Mutating an antibody Fv against S-adenosylmethionine decarboxylase proenzyme

The starting design was an antibody Fv lying across helices and strands of the S-adenosylmethionine decarboxylase proenzyme from a Limisphaerales bacterium. All structures and effects described here were computed, not measured, with each model judged at its binding interface.

Target: MIGTHYILEMYNCPVDVLDNEGLIADAIKTAVERGGLTLLNLATHKFSPQGVTAIGLISESHISVHTWPEFGYCAVDVFTCGSPESAKIAVDHLLQVFKPEDYTIKKVKRGSKITPFPEPEQKKPSVCATTLN

Starting design: VH: EVQLQESGPSLVKPSQTLSLTCSVTGDSNDFNLWSWIRKFPGNKLEYMGYIEDDGDTGYHPSLKSRISITRDTSKNQHYLQLSSVTTEDTATYYCANILRFYWGEGTLVTVSA VL: DIVLTQSPATLSVTPGDSVSLSCRASQSIFDSLHWYQQKSHESPRLLIKYANRRASGIPSRFSGSGSGTDFTLSINSVETEDFGMYFCQQDLGFRPTFGGGTKLEIK

Folding the sequences together gives this model.
């Protein structure tokens, strides 16, 4: 197993939060910081007439947010090959920011068919490979 | 509405294995922390551990050698097994969905010769 | 594990008094702190989630504050139905722990 992907559906979120590009960018930055993850780059886009997409590239993979203020809905991805604890902390923070009245979480294990050991110790795996269970 | 209900024996002898079942109805979520929590005489709560829907578990360090939490997804049930019980394991046992803040009614288990 | 320390262990008050209950975490848990009430022979009842968000149906006399390591549950004008046990619970990173509880009892 290489990584864990949390797929969130958030319903009935405050519209003013969902349409706020700056707040959403800050939410990703804070989620990364609290989770002890490393943010490499952050891209955001505010759509007309409404809606925000924000994608955070992290050393351990990514966090993405897509909002539909017209439906009170946002879709969130938290994918990491790092510590599952870090991802869960990031999820907790995003739930706090978006304040959905109802939400779902789906946990998907990625790379389940990969057996990472035994590799010789001289070969360093990628950052993601060091978090395998 | 989500409902959780504990079932199992109310009396267990020392050195035996305590086994409880939690039956869940009304849940439609794909990701949960299916939890066991106990309340000792004297009103102290202990979070014993959880099982996720995919079978991943987490246990309280003091219980790690004696506890097993398992799940049958087809029956929507999860189970607690606590081995080598002593009278100090006498408590009210709750199943819960700690992530969604749902609790069962609890069941008193007395460990006595 | 993250240790939650509740104080005081027992708080004796007269109905109408206002009280504050403390919960301290051994490390930062940010806002991932929840408060429960438990009366005799009942299951725990959620009062406050995420440090300061009152759960549905909870009277406005209950409020929560704090972040990081220091958290407070406040009850403004205690009513006779409020006597019982109060627990804090954290679930940072989905690894829950409970505090030792505070007993609120009639003076």
């Amino acid at each position: 197993m290489i990584g864990t992907h949390y797929i969130l559906e958030m319903y009935n979120c405050p519209v003013d939060v969902l349409d706020n590009e700056g707040l959403i960018a800050d939410a990703i930055k804070t989620a990364v910081e609290r989770g002890g993850l490393t943010l490499l780059n952050l891209a955001t886009h505010k759509f007309s007439p409404q809606g925000v997409t924000a994608i955070g590239l992290i050393s351990e993979s990514h966090i993405s947010v897509h909002t539909w203020p017209e439906f009170g809905y946002c879709a969130v991805d938290v994918f990491t090959c790092g510590s599952p604890e870090s991802a869960k902390i990031a999820v907790d923070h995003l739930l706090q920011v978006f304040k959905p009245e109802d939400y779902t979480i789906k946990k998907v294990k990625r790379g389940s068919k990969i057996t990472p050991f035994p590799e010789p110790e001289q070969k360093k795996p990628s950052v993601c490979a060091t978090t395998l269970n | 509405e989500v409902q959780l209900q504990e079932s199992g024996p109310s009396l267990v002898k020392p050195s035996q294995t305590l086994s409880l079942t939690c039956s869940v109805t009304g849940d439609s979520n794909d990701f949960n922390l299916w939890s066991w929590i106990r309340k000792f005489p004297g009103n102290k709560l202990e979070y014993m551990g959880y099982i996720e829907d995919d079978g991943d578990t987490g246990y309280h360090p003091s219980l790690k050698s004696r506890i097993s939490i398992t799940r049958d997804t087809s029956k929507n049930q999860h189970y607690l097994q606590l081995s080598s019980v002593t009278t100090e394991d006498t408590a009210t046992y709750y199943c819960a969905n700690i992530l969604r803040f749902y609790w069962g009614e609890g069941t008193l288990v007395t460990v006595s010769a | 594990d993250i240790v939650l320390t509740q104080s005081p262990a027992t708080l004796s008050v007269t109905p109408g008094d206002s009280v504050s209950l403390s919960c301290r975490a051994s490390q930062s848990i940010f806002d991932s702190l929840h408060w429960y009430q438990q009366k005799s022979h009942e299951s725990p009842r959620l009062l406050i989630k995420y440090a300061n968000r009152r759960a549905s149906g909870i009277p406005s006399r209950f409020s929560g504050s704090g972040s990081g390591t220091d958290f407070t549950l406040s009850i403004n004008s205690v009513e006779t139905e409020d006597f019982g046990m109060y627990f804090c619970q954290q679930d940072l990173g989905f690894r829950p722990t409970f505090g030792g509880g505070t007993k609120l009892e009639i003076k």

Numbering is sequential along each chain; binder residues are marked VH or VL, and all others belong to the target. On the strands, VH Phe31 lay against Tyr6, Ile105 and Lys107, and VH Arg100 against Tyr103. VH Glu52, VH Asp54 and VH Asp56 formed an acidic patch facing Lys88, Lys107 and Lys109. The VL loops covered the helices, touching Arg34 and the stretch from Glu85 to Gln96.

Round 1. VH leucine 99, which grazed Tyr103, was mutated to arginine. The variant was predicted to bind worse than the starting design. Arginine only brushed Leu95 and Tyr103, and although VL Asp31 gained a hydrogen bond to Gln96, a charge probably suited these hydrophobic neighbours poorly.

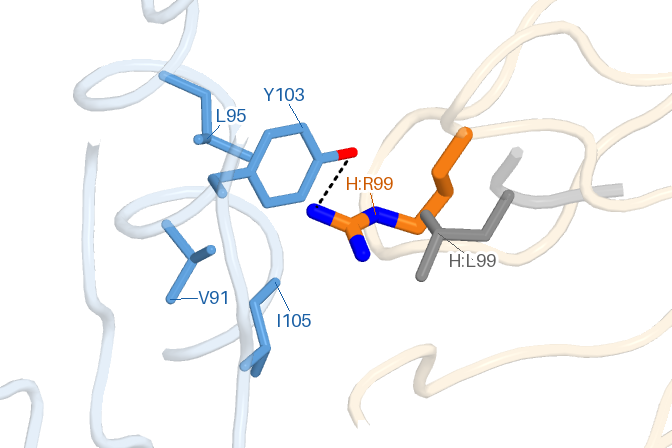
VH leucine 99 to arginine near Leu95 and Tyr103, with the old side chain gray, the new one orange and target residues blue. Here and below, any dashes link polar atoms that lie close in one sampled model; some don't hold up in repeat predictions, and the text doesn't count them.

Round 2. The same VH leucine 99, at the edge of Tyr103, became isoleucine. This mutant scored below the starting design. A backbone hydrogen bond to Tyr103 appeared, but the Fv shifted and VL Leu92 lost its packing on Ile89. Branching closer to the backbone may have fitted the loop less well.

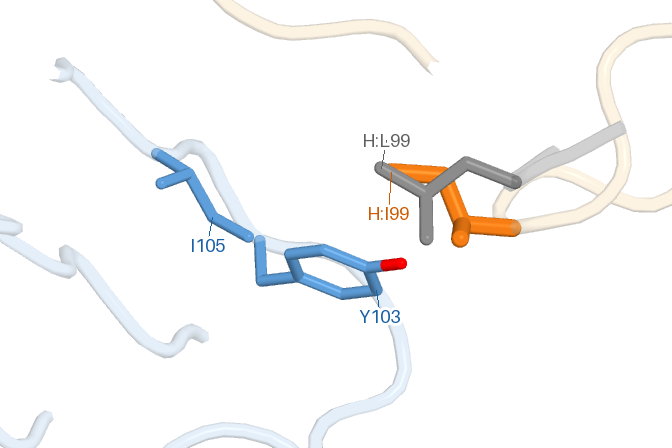
VH leucine 99 to isoleucine, with Tyr103 and Ile105.

Round 3. VL arginine 53 to lysine was paired with VL glycine 93 to alanine. The arginine had lightly touched Gln96 and Lys99, and the glycine had skimmed the helix around Ile89. The pair underperformed in silico. Lysine packed against Lys99 and alanine against Ile89, but VL Leu92 lost Ile89, suggesting that one contact had displaced another.

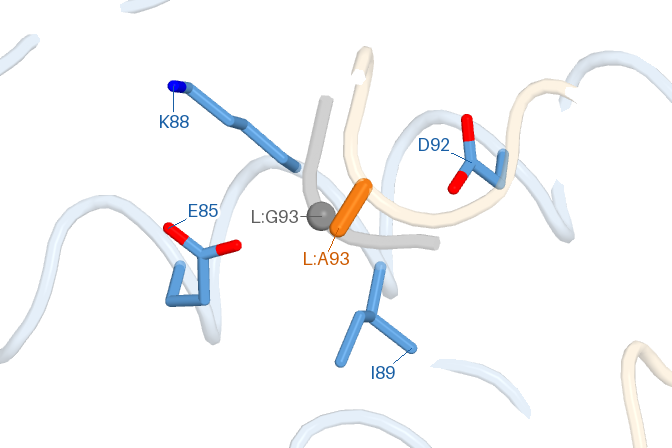
VL glycine 93 to alanine, with Glu85, Lys88, Ile89 and Asp92.

Round 4. VH phenylalanine 31 was mutated to tyrosine. Its ring had rested on Tyr6, Ile105 and Lys107, with its backbone hydrogen-bonded to that of Ile105. The mutation was predicted to boost binding, and this variant became the working design. Tyrosine made the same contacts, so they did not explain the gain; its hydroxyl may have suited the partly polar surroundings.

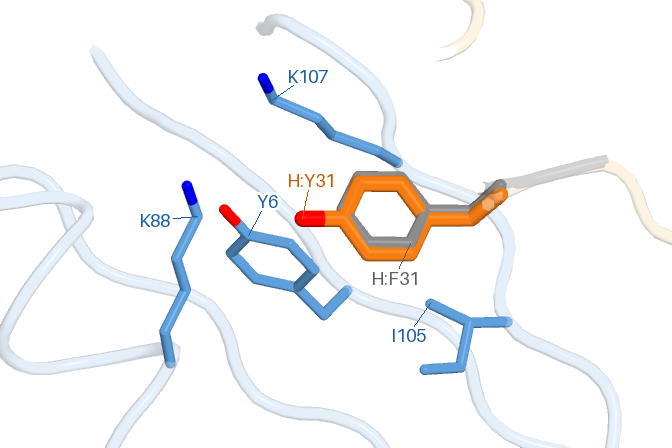
VH phenylalanine 31 to tyrosine, with Tyr6, Ile105 and Lys107.

Round 5. VH tyrosine 50, in slight contact with Lys88, became aspartate, while VH glutamate 52, salt-bridged to Lys88 and Lys107, became valine. The result scored far below the working design and could not be placed reliably on the target. Losing the salt bridges was a plausible cause, though removing the aromatic ring may also have mattered.

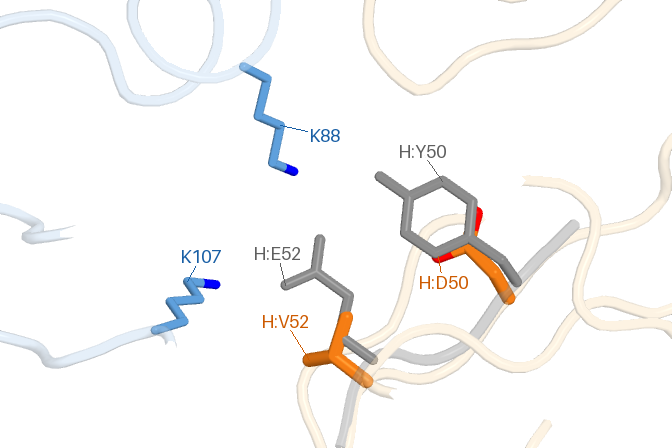
VH glutamate 52 to valine and VH tyrosine 50 to aspartate, laid onto the earlier design's pose beside Lys88 and Lys107.

Round 6. VH arginine 100 and VL phenylalanine 94 were both mutated to tyrosine. The former had packed against Tyr103 and hydrogen-bonded to its backbone; the latter had leaned on Lys88. Predicted binding diminished sharply. Both tyrosines kept the packing, but the hydrogen bond disappeared, making the arginine the likelier, though unproven, source of the loss.

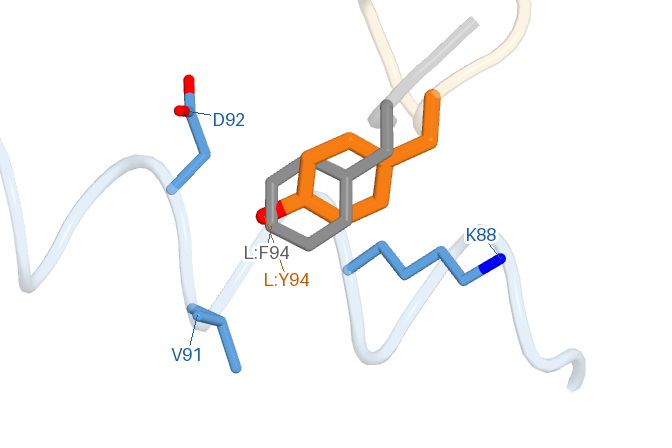
VL phenylalanine 94 to tyrosine, with Lys88, Val91 and Asp92.

Round 7. VH aspartate 56, salt-bridged to Lys107 and Lys109, and VL aspartate 31, just reaching Gln96, each became glutamate. The variant scored about level with the working design and was not kept. VL Glu31 gained packing and a backbone hydrogen bond with Gln96, plus a salt bridge to Lys99, whereas VH Glu56 lost its bridges. Gains and losses may have cancelled.

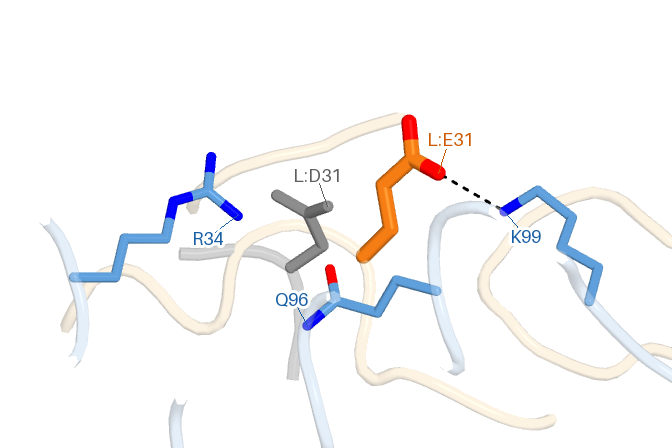
VL aspartate 31 to glutamate, with Arg34, Gln96 and Lys99.

Round 8. VH tyrosine 31 to valine accompanied VL aspartate 91 to glycine. The tyrosine had covered Tyr6, Ile105 and Lys107, and the aspartate had sat near the like-charged Asp92. This combination was predicted to bind worse. Valine kept the backbone hydrogen bond but packed against Lys106 instead, and glycine made no stable contact. Losing the ring probably outweighed any relief of repulsion.

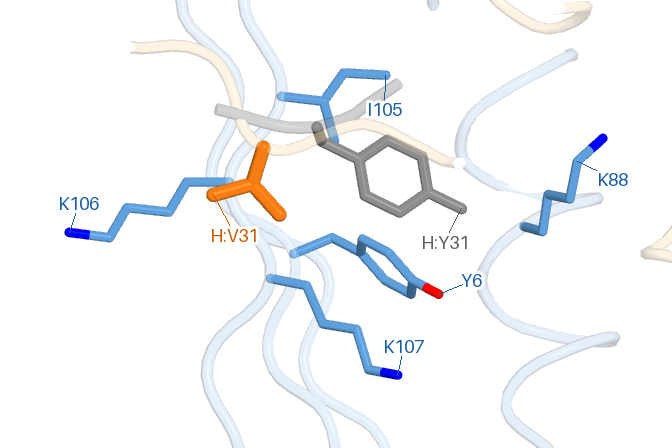
VH tyrosine 31 to valine, with Tyr6, Ile105, Lys106 and Lys107.

Round 9. VH aspartate 30, resting on Lys106, became serine, and VL leucine 92, resting on Ile89, became isoleucine. In silico, the variant underperformed the working design. Isoleucine retained Ile89, but serine only grazed Thr104 and Ile105, and VH Tyr31 lost its packing on Tyr6. A new salt bridge from VH Arg100 to Asp102 apparently did not offset the looser fit along the strands.

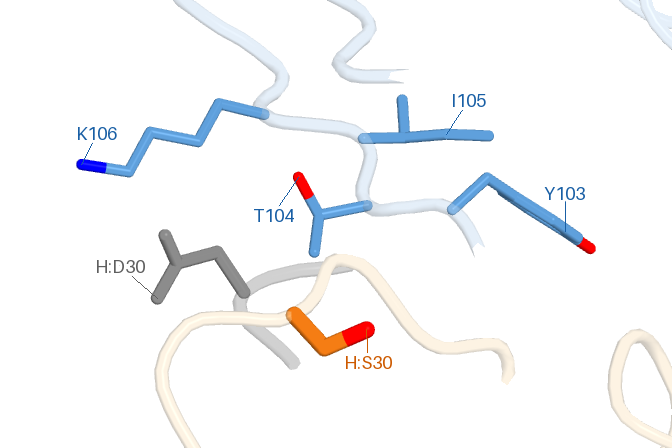
VH aspartate 30 to serine, with Thr104, Ile105 and Lys106.

Round 10. VH threonine 57, which had no lasting target contact, was mutated to glutamate, and VL serine 32, hydrogen-bonded to Asp92, to asparagine. Predicted binding was essentially unchanged, and the working design stayed. Glutamate found no partner and asparagine scarcely touched Asp92, but a new backbone hydrogen bond from VL Gly93 to Asp92 may have compensated.

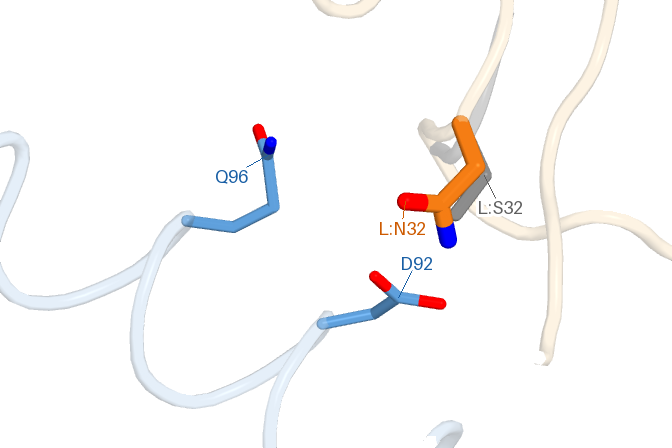
VL serine 32 to asparagine, with Asp92 and Gln96.

Round 11. VH aspartate 56, the partner of Lys107 and Lys109, became glutamine, while VL tyrosine 50, lying against Gln96, became asparagine. The variant was predicted to bind far worse, and its position on the target was uncertain. The missing charge, the missing ring or both could have been responsible.

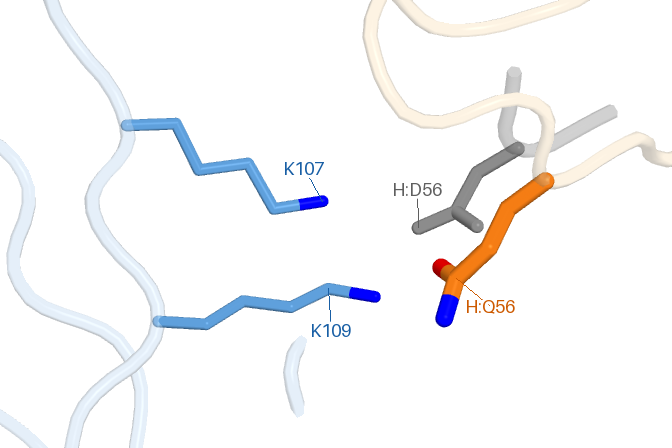
VH aspartate 56 to glutamine, with Lys107 and Lys109.

Round 12. VH aspartate 54, which packed against Lys107 and formed salt bridges with it and Lys109, was mutated to tryptophan. This single mutation scored far below the working design. Tryptophan still touched Lys107 but could not pair with its charge. Some contacts appeared elsewhere, while others vanished, including the bridge from VH Glu52 to Lys88. These lysines seemed to favor a small acid over a bulky ring.

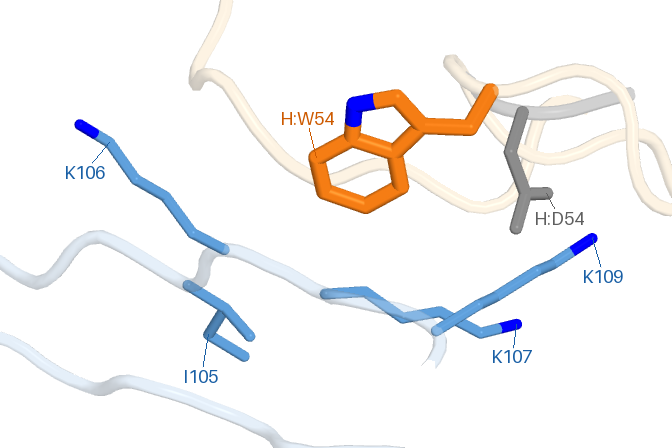
VH aspartate 54 to tryptophan, with Lys107 and Lys109.

Round 13. VH leucine 99, still grazing Tyr103, was mutated to arginine, now alongside VH Tyr31. The variant underperformed heavily in silico. Arginine formed a salt bridge with Asp92, but VL Ser32 lost its hydrogen bond to that residue and VH Tyr31 lost Tyr6. The bridge apparently cost more than it supplied.

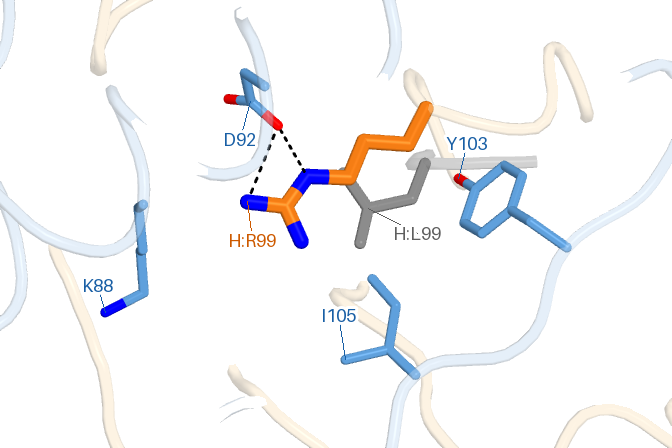
VH leucine 99 to arginine, with Lys88, Asp92 and Tyr103.

Round 14. VL serine 32 to phenylalanine was combined with VL arginine 53 to glutamine. The serine had hydrogen-bonded to Asp92, and the arginine had packed against Lys99. The pair outperformed the working design in silico and was carried forward. Phenylalanine spread over Ile89, Asp92 and His93, while glutamine kept Lys99 and hydrogen-bonded to the Gln96 backbone. VL Tyr50 also gained a hydrogen bond to Asp92 and packing on Asp92 and Leu95. Broader helix coverage and less positive charge beside Lys99 may both have helped, but their shares could not be separated.

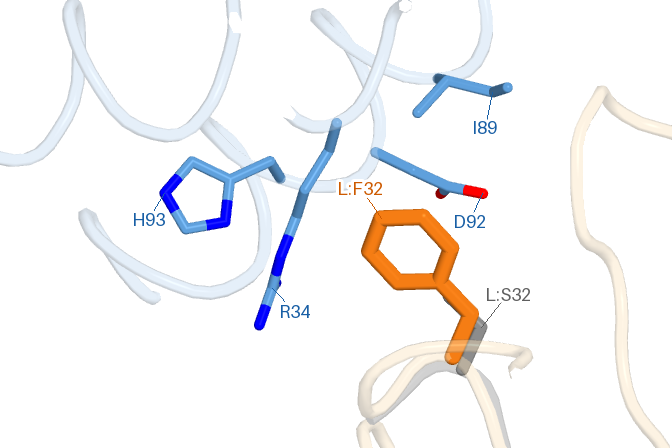
VL serine 32 to phenylalanine, with Ile89, Asp92 and His93.

Round 15. In the new working design, VH leucine 99 made a backbone hydrogen bond to Tyr103, and it was mutated to arginine. The change was predicted to diminish binding greatly. Arginine bridged to Asp92 and packed against Lys88 and Ile105, but brought its charge close to that of Lys88. VL Tyr50 lost its new contacts, suggesting competition for Asp92.

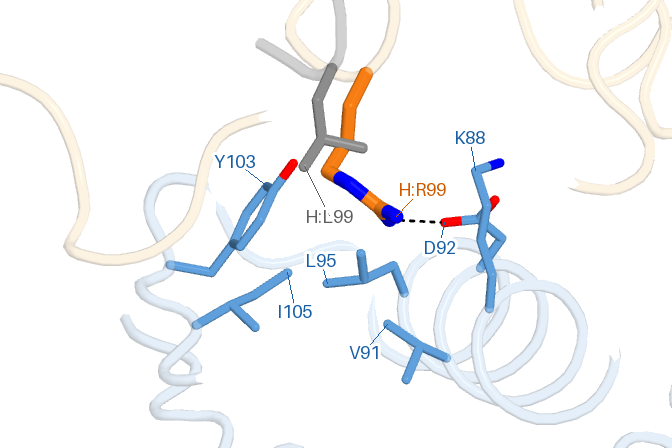
VH leucine 99 to arginine, with Lys88, Asp92, Tyr103 and Ile105.

Round 16. VH leucine 99 to arginine was joined by VL phenylalanine 30 to tyrosine; the old residues had contacted Tyr103 and Arg34, respectively. The variant scored far below the working design. Tyrosine retained Arg34, while arginine again bridged to Asp92 and VL Tyr50 lost Asp92 and Leu95. Given round 15, the arginine was the likely cause.

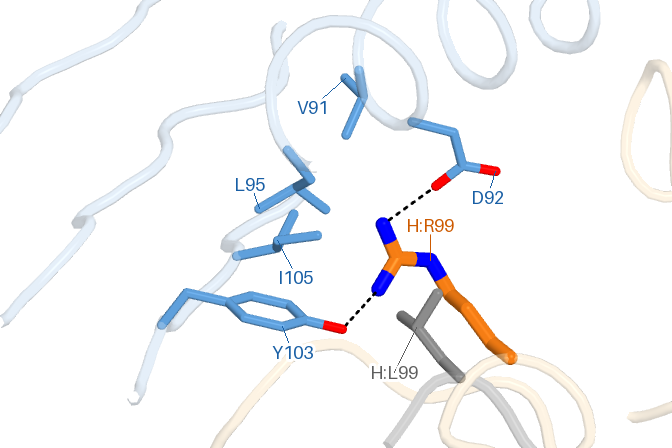
VH leucine 99 to arginine, with Asp92, Leu95 and Tyr103.

The best design overall came from round 14 and carried VH Tyr31, VL Phe32 and VL Gln53. Its interface was modelled with confidence, and it was predicted to bind far better than the start.

Final design: VH: EVQLQESGPSLVKPSQTLSLTCSVTGDSNDYNLWSWIRKFPGNKLEYMGYIEDDGDTGYHPSLKSRISITRDTSKNQHYLQLSSVTTEDTATYYCANILRFYWGEGTLVTVSA VL: DIVLTQSPATLSVTPGDSVSLSCRASQSIFDFLHWYQQKSHESPRLLIKYANQRASGIPSRFSGSGSGTDFTLSINSVETEDFGMYFCQQDLGFRPTFGGGTKLEIK

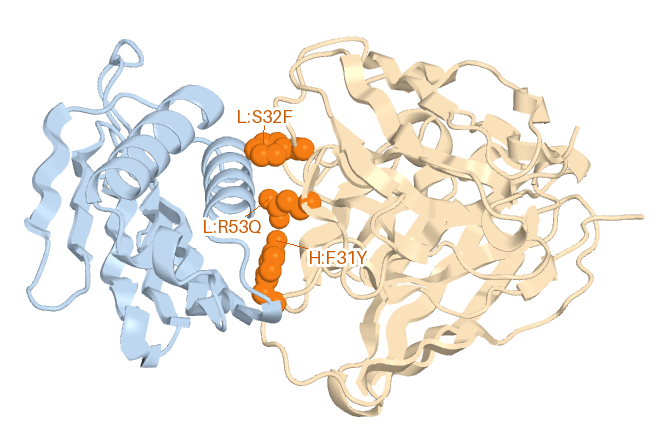
The whole final complex, with the target pale blue, the binder pale orange and side chains that differ from the start as orange spheres.

On the strands, the predictions favored an aromatic ring at VH 31, preferably tyrosine, and acids at VH 52, 54 and 56 opposite the lysines, with the clearest evidence for VH Asp54. Beside Tyr103, they favored leucine at VH 99 and probably a hydrogen-bonding arginine at VH 100. Along the helix from Ile89 to Gln96, they favored aromatic side chains at VL 32 and VL 50, together with a neutral hydrogen-bonding residue at VL 53. They argued against neutralizing the acidic patch, shrinking the contact rings, or placing isoleucine or arginine at VH 99, where even a new salt bridge did not repay the contacts lost around it.